Interviewer: How does an antibody grip a site where greasy side chains sit among charges of both signs? The target is the FAD assembly factor SdhE from a Gammaproteobacteria bacterium.

Its sequence is: MQISKIKWRCRKGLRELDILLTYFVETEYDNLSYKEKDLFLELIDFDSQELFNILLGKEICDQKFLNLIKVIKKVYKLKLNE

The starting antibody Fv is: VH: EVQLEQSGAELMKPGASVKISCKATGYDITDSAIEWIKQRPGHSLEWIGEILALFGSAYYNEKVKGKVTFTADASSNTAYMQLSSLTSEDSAVYYCARRFQGESYWGQGTTLTVSS VL: DIELTQSPATLSVTPGDSVSLSCRASQSVSNYLHWYQQKSHESPRLLIKYASTLASGIPSRFSGSGSGTDFTLSINSVETEDFGVYFCQQRYSEPYTFGGGTKLDIK

Structure prediction before any mutation:
Amino acid sequence: MQISKIKWRCRKGLRELDILLTYFVETEYDNLSYKEKDLFLELIDFDSQELFNILLGKEICDQKFLNLIKVIKKVYKLKLNE
Amino acid sequence: EVQLEQSGAELMKPGASVKISCKATGYDITDSAIEWIKQRPGHSLEWIGEILALFGSAYYNEKVKGKVTFTADASSNTAYMQLSSLTSEDSAVYYCARRFQGESYWGQGTTLTVSS
Amino acid sequence: DIELTQSPATLSVTPGDSVSLSCRASQSVSNYLHWYQQKSHESPRLLIKYASTLASGIPSRFSGSGSGTDFTLSINSVETEDFGVYFCQQRYSEPYTFGGGTKLDIK
Repeated sequence: MQISKIKWRCRKGLRELDILLTYFVETEYDNLSYKEKDLFLELIDFDSQELFNILLGKEICDQKFLNLIKVIKKVYKLKLNE
Repeated sequence: EVQLEQSGAELMKPGASVKISCKATGYDITDSAIEWIKQRPGHSLEWIGEILALFGSAYYNEKVKGKVTFTADASSNTAYMQLSSLTSEDSAVYYCARRFQGESYWGQGTTLTVSS
Repeated sequence: DIELTQSPATLSVTPGDSVSLSCRASQSVSNYLHWYQQKSHESPRLLIKYASTLASGIPSRFSGSGSGTDFTLSINSVETEDFGVYFCQQRYSEPYTFGGGTKLDIK
């Protein structure tokens, strides 16, 4: 799937969410394994508010997403420290 | 283990401002929201709002708009709540809390007494 | 704001009794209803998350049920350490409101 299409799907309409997901796609998506890419694409198809709550740890999500969520936030956190 | 350690009790005069701290250990405060909760003596718990330290974004209960300001310092792993223009109505125990995967972790509380 | 009404306000029981505490929401909160215990001079402690799931480290004598507007916390065979105040909280929409509490007293 093309990066431009994935970036379009990351536009969830919430500022913090859009920043986080778009940065991850631009910098790290291509480095993911095939399995991890499928998992990411499943994750970004969640409803915007539900995904926001899951990414920020406010609500529970399926255990299969936990490591990916940690990596998404870590990647952005490293950018902030540059 | 996750711990939230709050600053000590405060005795303040009406009209002053106070800043309460909430230091996290065992996790990075940029990983989840920090919430603030008020409990007046003999009253229930009141959700004041939350800060998303990763973004510096704060969300407040409308009832406390203009009274409360949340900040966070990622380098010291500490969140702060400032209350301004104190009145006797602000006398309460204030808690910070973290949620992660549906679990909830609370600080020990900070008692604020506003007295003339 | 979503109002949560807890009943009864106080419940007096003997250790070994089984009890149920009620929480009613002014509008549906789906399953975003959580239960906390607060003992004297302590911070609240999460007991039940998402209406019916036990929080980490909580004994199985606690259980929760309900969805939408009507929720119940049940304690099977109350122990002496269970006395205190129990609060429900909705996290369906901000502000995340709490109920007024139910005090569980020794008879």

Designer: It has to cover the hydrophobic surface while giving nearby charges a partner. Structures and binding effects here are all computed, with nothing measured. Numbering runs sequentially along each chain and follows no antibody scheme. Each step is compared with the baseline, the best design so far.

Interviewer: Heavy-chain F55, in CDR-H2, rests against target E16, L20 and Y76. Would binding suffer with F55D?

Designer: Yes, predicted binding suffers, and no reliable pose emerges. Aspartate probably gives up the ring's hydrophobic cover while putting a negative charge beside target E16.

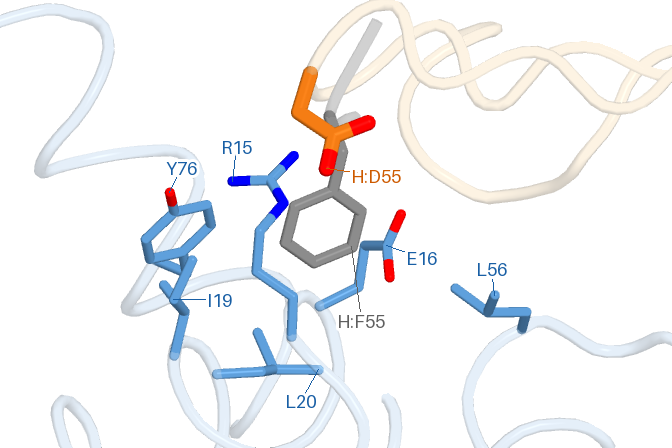
Heavy-chain F55D on the earlier pose near target E16, L20 and Y76, with the old side chain gray, the new orange and target residues blue. Here and below, any dashes link polar atoms that lie close in one sampled model; some don't hold up in repeat predictions, and the text doesn't count them.

Interviewer: In that loop, heavy-chain L52 touches target F52 and L56, and heavy-chain Y59 hydrogen-bonds to target E16. Would L52F+Y59G raise or lower binding?

Designer: Lower it, the prediction says, and the pose is uncertain. Crowding from phenylalanine or loss of the tyrosine could be responsible; this step cannot separate them.

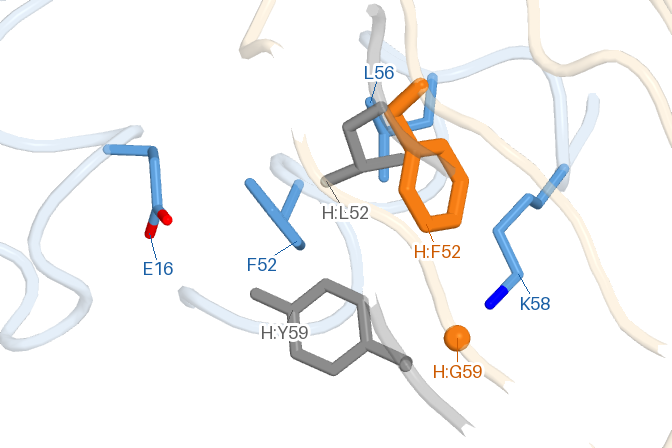
Heavy-chain L52F+Y59G with target E16, F52, L56 and K58.

Interviewer: In CDR-H3, heavy-chain Q101 lies against target I60 and L66 and hydrogen-bonds to the backbone of target C61, while heavy-chain G102 grazes I60. Is Q101F+G102I better or worse?

Designer: Worse for predicted binding, with no dependable placement. The lost hydrogen bond or the added bulk may be the cause.

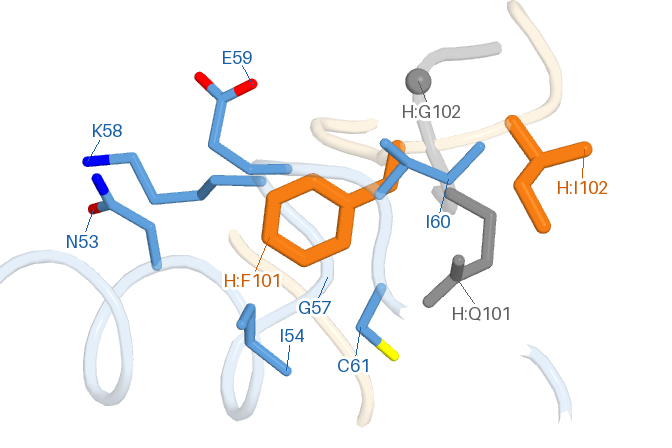
Heavy-chain Q101F+G102I on the earlier pose near target G57, I60 and C61.

Interviewer: Light-chain Y32, in CDR-L1, leans on target E59. How does Y32K affect the bound state?

Designer: The modelled bound state is stabilised. Lysine keeps that contact and adds a salt bridge to E59, which likely explains the gain. Elsewhere, heavy-chain T30 settles against target K77, and heavy-chain R99 loses a hydrogen bond to the backbone of target K58. Y32K joins the baseline.

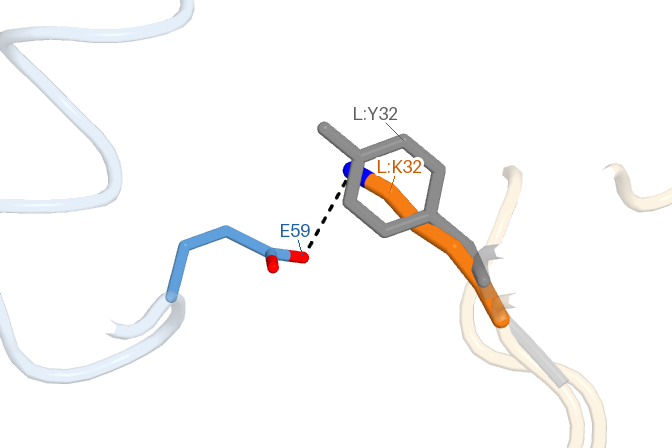
Light-chain Y32K with target E59.

Interviewer: Heavy-chain T30, in CDR-H1, now sits against target K77. What is your verdict on T30E?

Designer: Neutral; predicted binding is flat, so threonine stays. Glutamate only brushes K77, a reminder that neighbouring opposite charges need not form a salt bridge.

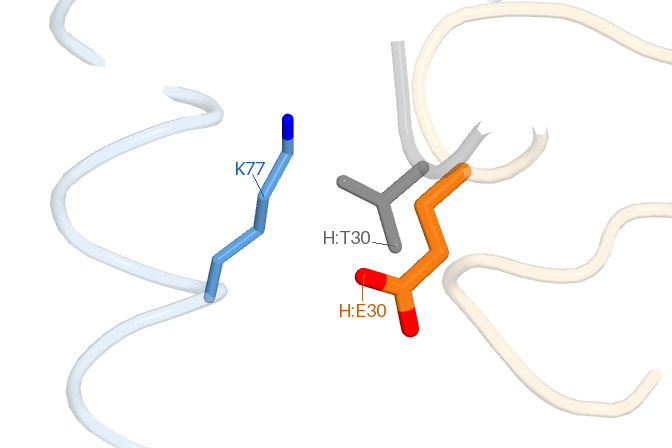
Heavy-chain T30E with target K77.

Interviewer: Nearby, heavy-chain D28 forms a salt bridge with target K77. Would D28H hurt binding?

Designer: Yes, predicted binding falls sharply, and the pose is unresolved. Histidine is mostly uncharged, so it presumably cannot replace aspartate as the lysine's partner.

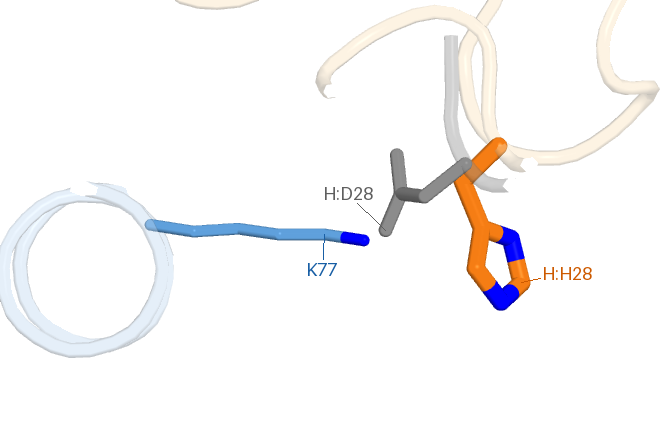
Heavy-chain D28H with target K77.

Interviewer: Heavy-chain Y59 offers its hydroxyl to target E16. Would Y59F be expected to raise or lower binding?

Designer: Neither; predicted binding is about unchanged, and tyrosine stays. Phenylalanine hardly reaches E16. Heavy-chain S57 gains contact with E16 and light-chain Y50 with target E59, while heavy-chain T30 loses its packing against target K77. The hydroxyl seems dispensable.

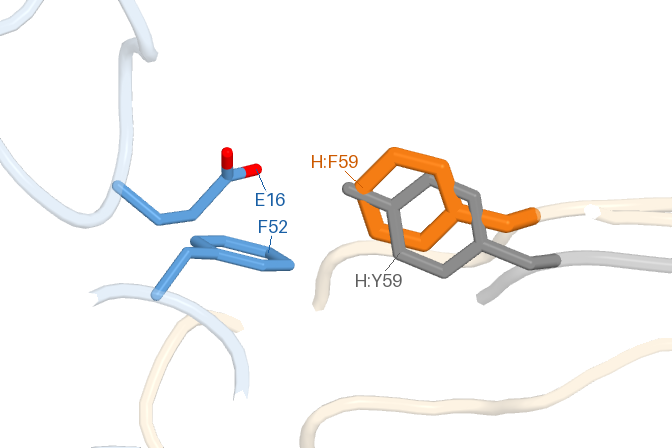
Heavy-chain Y59F with target E16 and F52.

Interviewer: Heavy-chain E50, in CDR-H2, makes a salt bridge to target K58, and heavy-chain G102 skims target I60. Does E50W+G102I bind better or worse than the baseline?

Designer: Far worse, by prediction, with no trustworthy pose. Trading a charge partner for a bulky ring is a plausible cause, but G102I appears in another losing pair too, so neither replacement can take the blame alone.

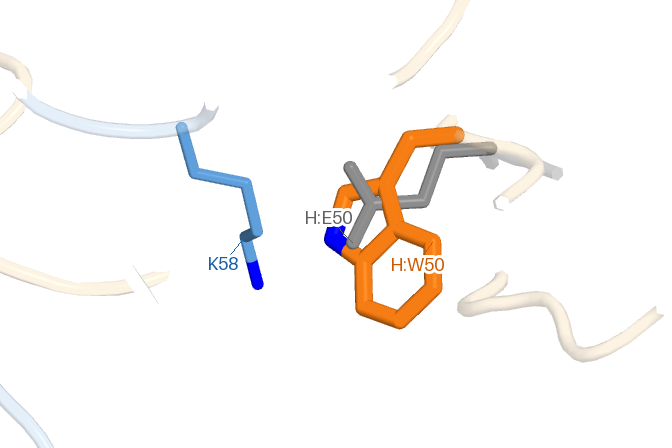
Heavy-chain E50W with target K58.

Interviewer: Heavy-chain R99, in CDR-H3, has only glancing contact with target G57 and K58. What does R99N do to the bound state?

Designer: Its computed stability is essentially unaltered, so arginine stays. Asparagine is just as peripheral. Heavy-chain F100 gains contact with target L56 and G57, and heavy-chain Q101 gains a backbone hydrogen bond to G57 but leaves target I60 and L66. Heavy-chain A33 loses its backbone bond to L56. These changes may cancel out.

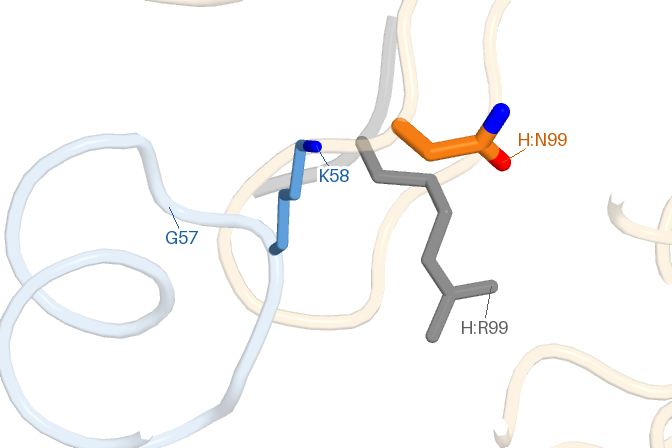
Heavy-chain R99N with target G57 and K58.

Interviewer: Heavy-chain S32, in CDR-H1, lightly touches target L56 and G57. What verdict does S32G get?

Designer: Favourable; predicted binding goes up, and S32G enters the baseline. Glycine just grazes L56, and the backbone hydrogen bond between heavy-chain A33 and target L56 disappears. The contacts don't explain the gain, though glycine's flexibility might let the loop sit more comfortably.

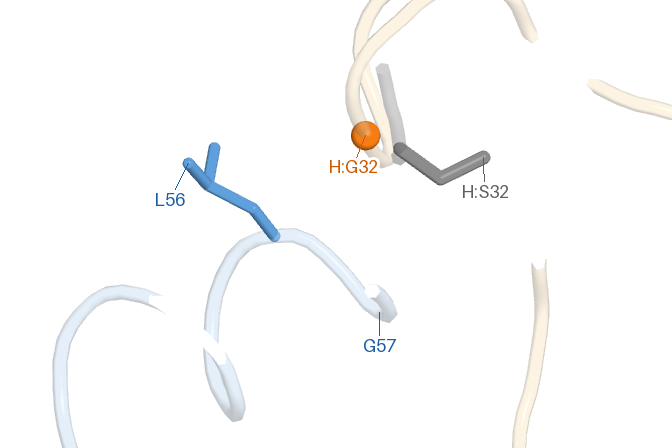
Heavy-chain S32G with target L56 and G57.

Interviewer: Heavy-chain F55 still covers target E16, L20 and Y76. Would binding suffer with F55R?

Designer: Yes, predicted binding suffers badly. The antibody adopts a different pose, where arginine lies against target Y34, K37, D38 and L41, forming a salt bridge to D38 and a hydrogen bond to the Y34 backbone. Since both charges lose at this position, the original patch probably wants a hydrophobic partner.

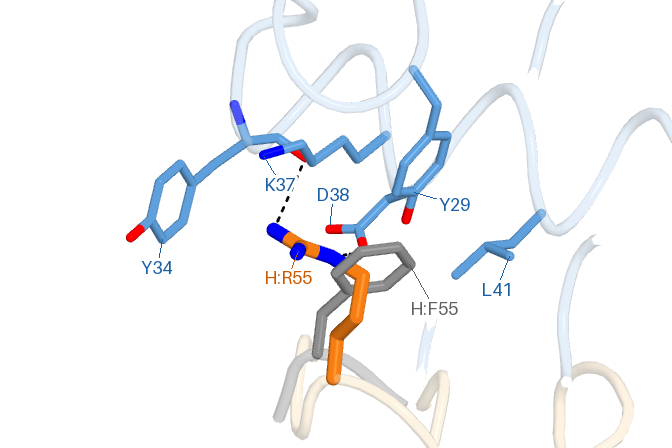
Heavy-chain F55R with target Y34, K37, D38 and L41, the earlier binder laid onto the variant's pose.

Interviewer: Heavy-chain F100, in CDR-H3, brushes target G57, and light-chain E94, in CDR-L3, forms a salt bridge with target K58. Would heavy-chain F100Q + light-chain E94S raise or lower binding?

Designer: Raise it, according to the prediction, so both are carried forward. Glutamine still only brushes G57, serine makes no lasting target contact, and heavy-chain T30 loses its packing against target K77. None of that explains the gain, and neither replacement can be credited alone. Target K58 still has heavy-chain E50, which may make a second acid unnecessary.

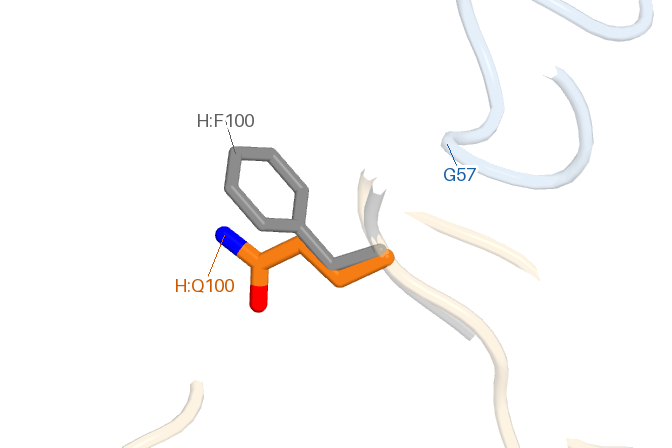
Heavy-chain F100Q with target G57.

Interviewer: In this baseline, heavy-chain T30 hydrogen-bonds to target K77. Is T30E better or worse here?

Designer: Neither; predicted binding looks about equal, and threonine remains. Glutamate again scarcely meets K77, perhaps because heavy-chain D28 already pairs with that charge.

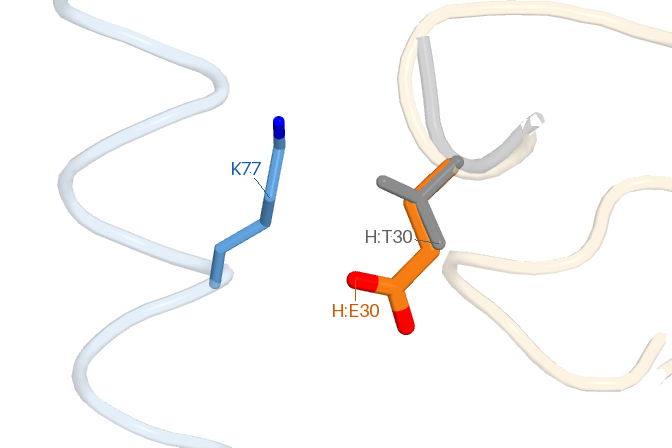
Heavy-chain T30E with target K77.

Interviewer: Heavy-chain L52 nestles against target F52 and L56. How would you characterise the impact of L52V on the bound state?

Designer: Its modelled stability is about the same, so leucine is kept. Valine holds target L56 but loses target F52, and heavy-chain Q101 comes away from target I60. A smaller aliphatic side chain apparently suffices.

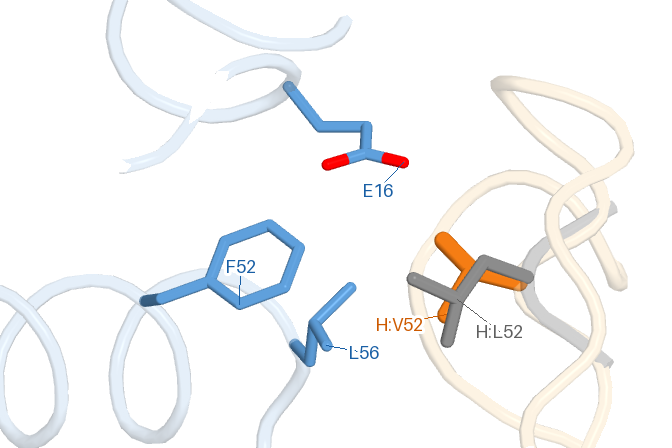
Heavy-chain L52V with target E16, F52 and L56.

Interviewer: And your verdict on heavy-chain L52F alone, replacing the same leucine against target F52 and L56?

Designer: Unfavourable; predicted binding goes down. The ring keeps both contacts, and heavy-chain T30, A33 and E50 even gain contacts with target K77, L56 and K58, respectively. The contacts don't account for the loss, but a large, rigid ring may fit less comfortably than leucine or valine.

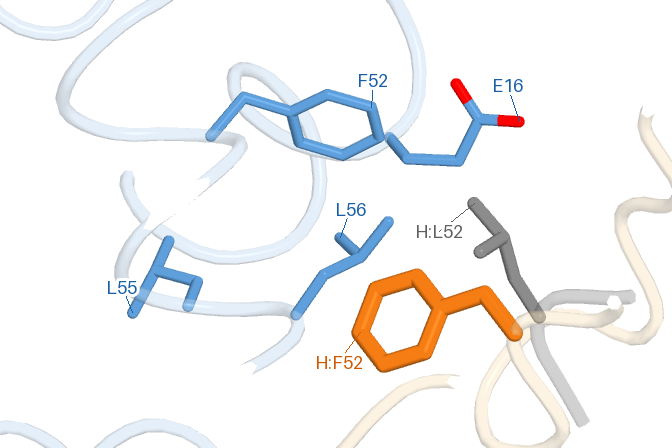
Heavy-chain L52F with target E16, F52, L55 and L56.

Interviewer: Heavy-chain G32 just grazes target L56. Would binding suffer on reverting it with G32S?

Designer: Yes, predicted binding suffers, so glycine stays. Serine restores a faint contact with target G57, and heavy-chain A33 regains its backbone bond to L56. The comparison favours glycine in both directions, so an extra hydrogen bond need not mean a better design.

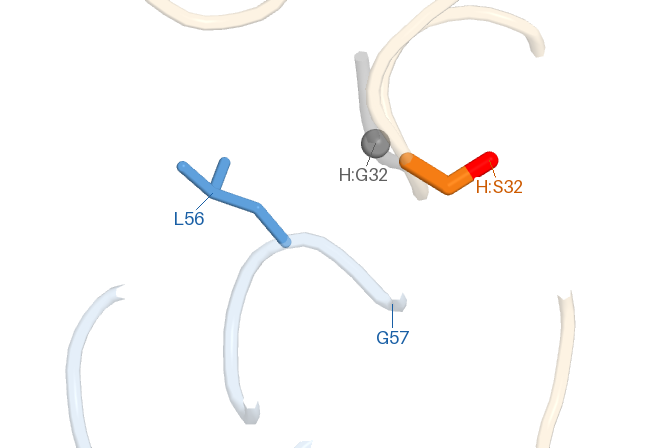
Heavy-chain G32S with target L56 and G57.

Interviewer: Light-chain K32 now forms salt bridges with target E50 and E59, lying along the latter. Would K32R raise or lower binding?

Designer: Lower it greatly, the prediction says, and no clear pose emerges. The charge is the same, so arginine's longer reach and broad, flat tip may suit these two acids poorly.

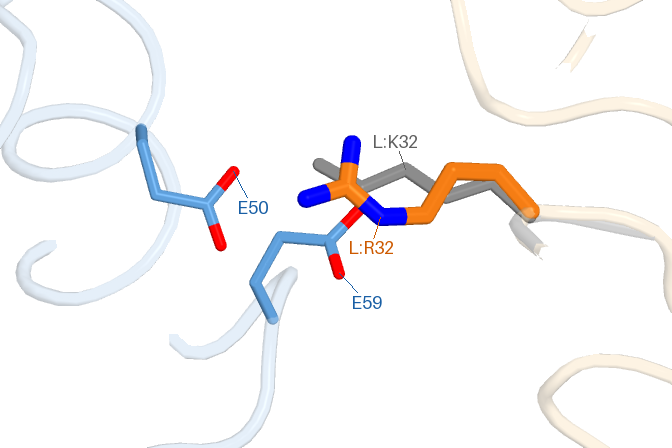
Light-chain K32R on the earlier pose near target E50 and E59.

Interviewer: Which design comes out best overall?

Designer: The one carrying heavy-chain S32G+F100Q and light-chain Y32K+E94S. It is predicted to bind far better than the start, and its interface is modelled with confidence.

Its sequence is: VH: EVQLEQSGAELMKPGASVKISCKATGYDITDGAIEWIKQRPGHSLEWIGEILALFGSAYYNEKVKGKVTFTADASSNTAYMQLSSLTSEDSAVYYCARRQQGESYWGQGTTLTVSS VL: DIELTQSPATLSVTPGDSVSLSCRASQSVSNKLHWYQQKSHESPRLLIKYASTLASGIPSRFSGSGSGTDFTLSINSVETEDFGVYFCQQRYSSPYTFGGGTKLDIK

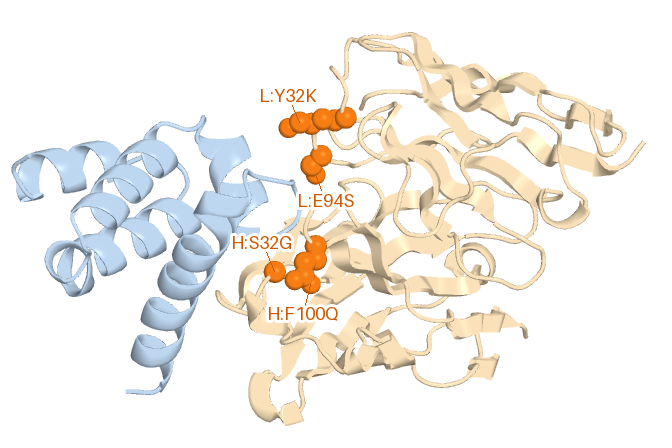
The whole final complex, with the target pale blue, the binder pale orange and side chains that differ from the start as orange spheres.

Interviewer: So what does this target want from a binder?

Designer: The predictions favour a hydrophobic CDR-H2. That means phenylalanine at heavy-chain 55 over target L20 and Y76, a modest aliphatic residue at heavy-chain 52 against target L56, and heavy-chain L54 along target K73, Y76 and K77. Heavy-chain Q101 and light-chain Y50 cover target I60.

Around these, they favour matched charges: acids at heavy-chain 28 and 50 for target K77 and K58, and specifically lysine at light-chain 32 for target E50 and E59. Glycine is preferred to serine at heavy-chain 32, and heavy-chain Q100 with light-chain S94 is favoured as a pair. Heavy-chain 30, 59 and 99 tolerate glutamate, phenylalanine and asparagine, respectively, without gain.

They argue against a charge at heavy-chain 55, phenylalanine at heavy-chain 52, losing the acid at heavy-chain 28 and arginine at light-chain 32. Bulky replacements at heavy-chain 50, 101 and 102 also look risky, although that evidence comes only from pairs.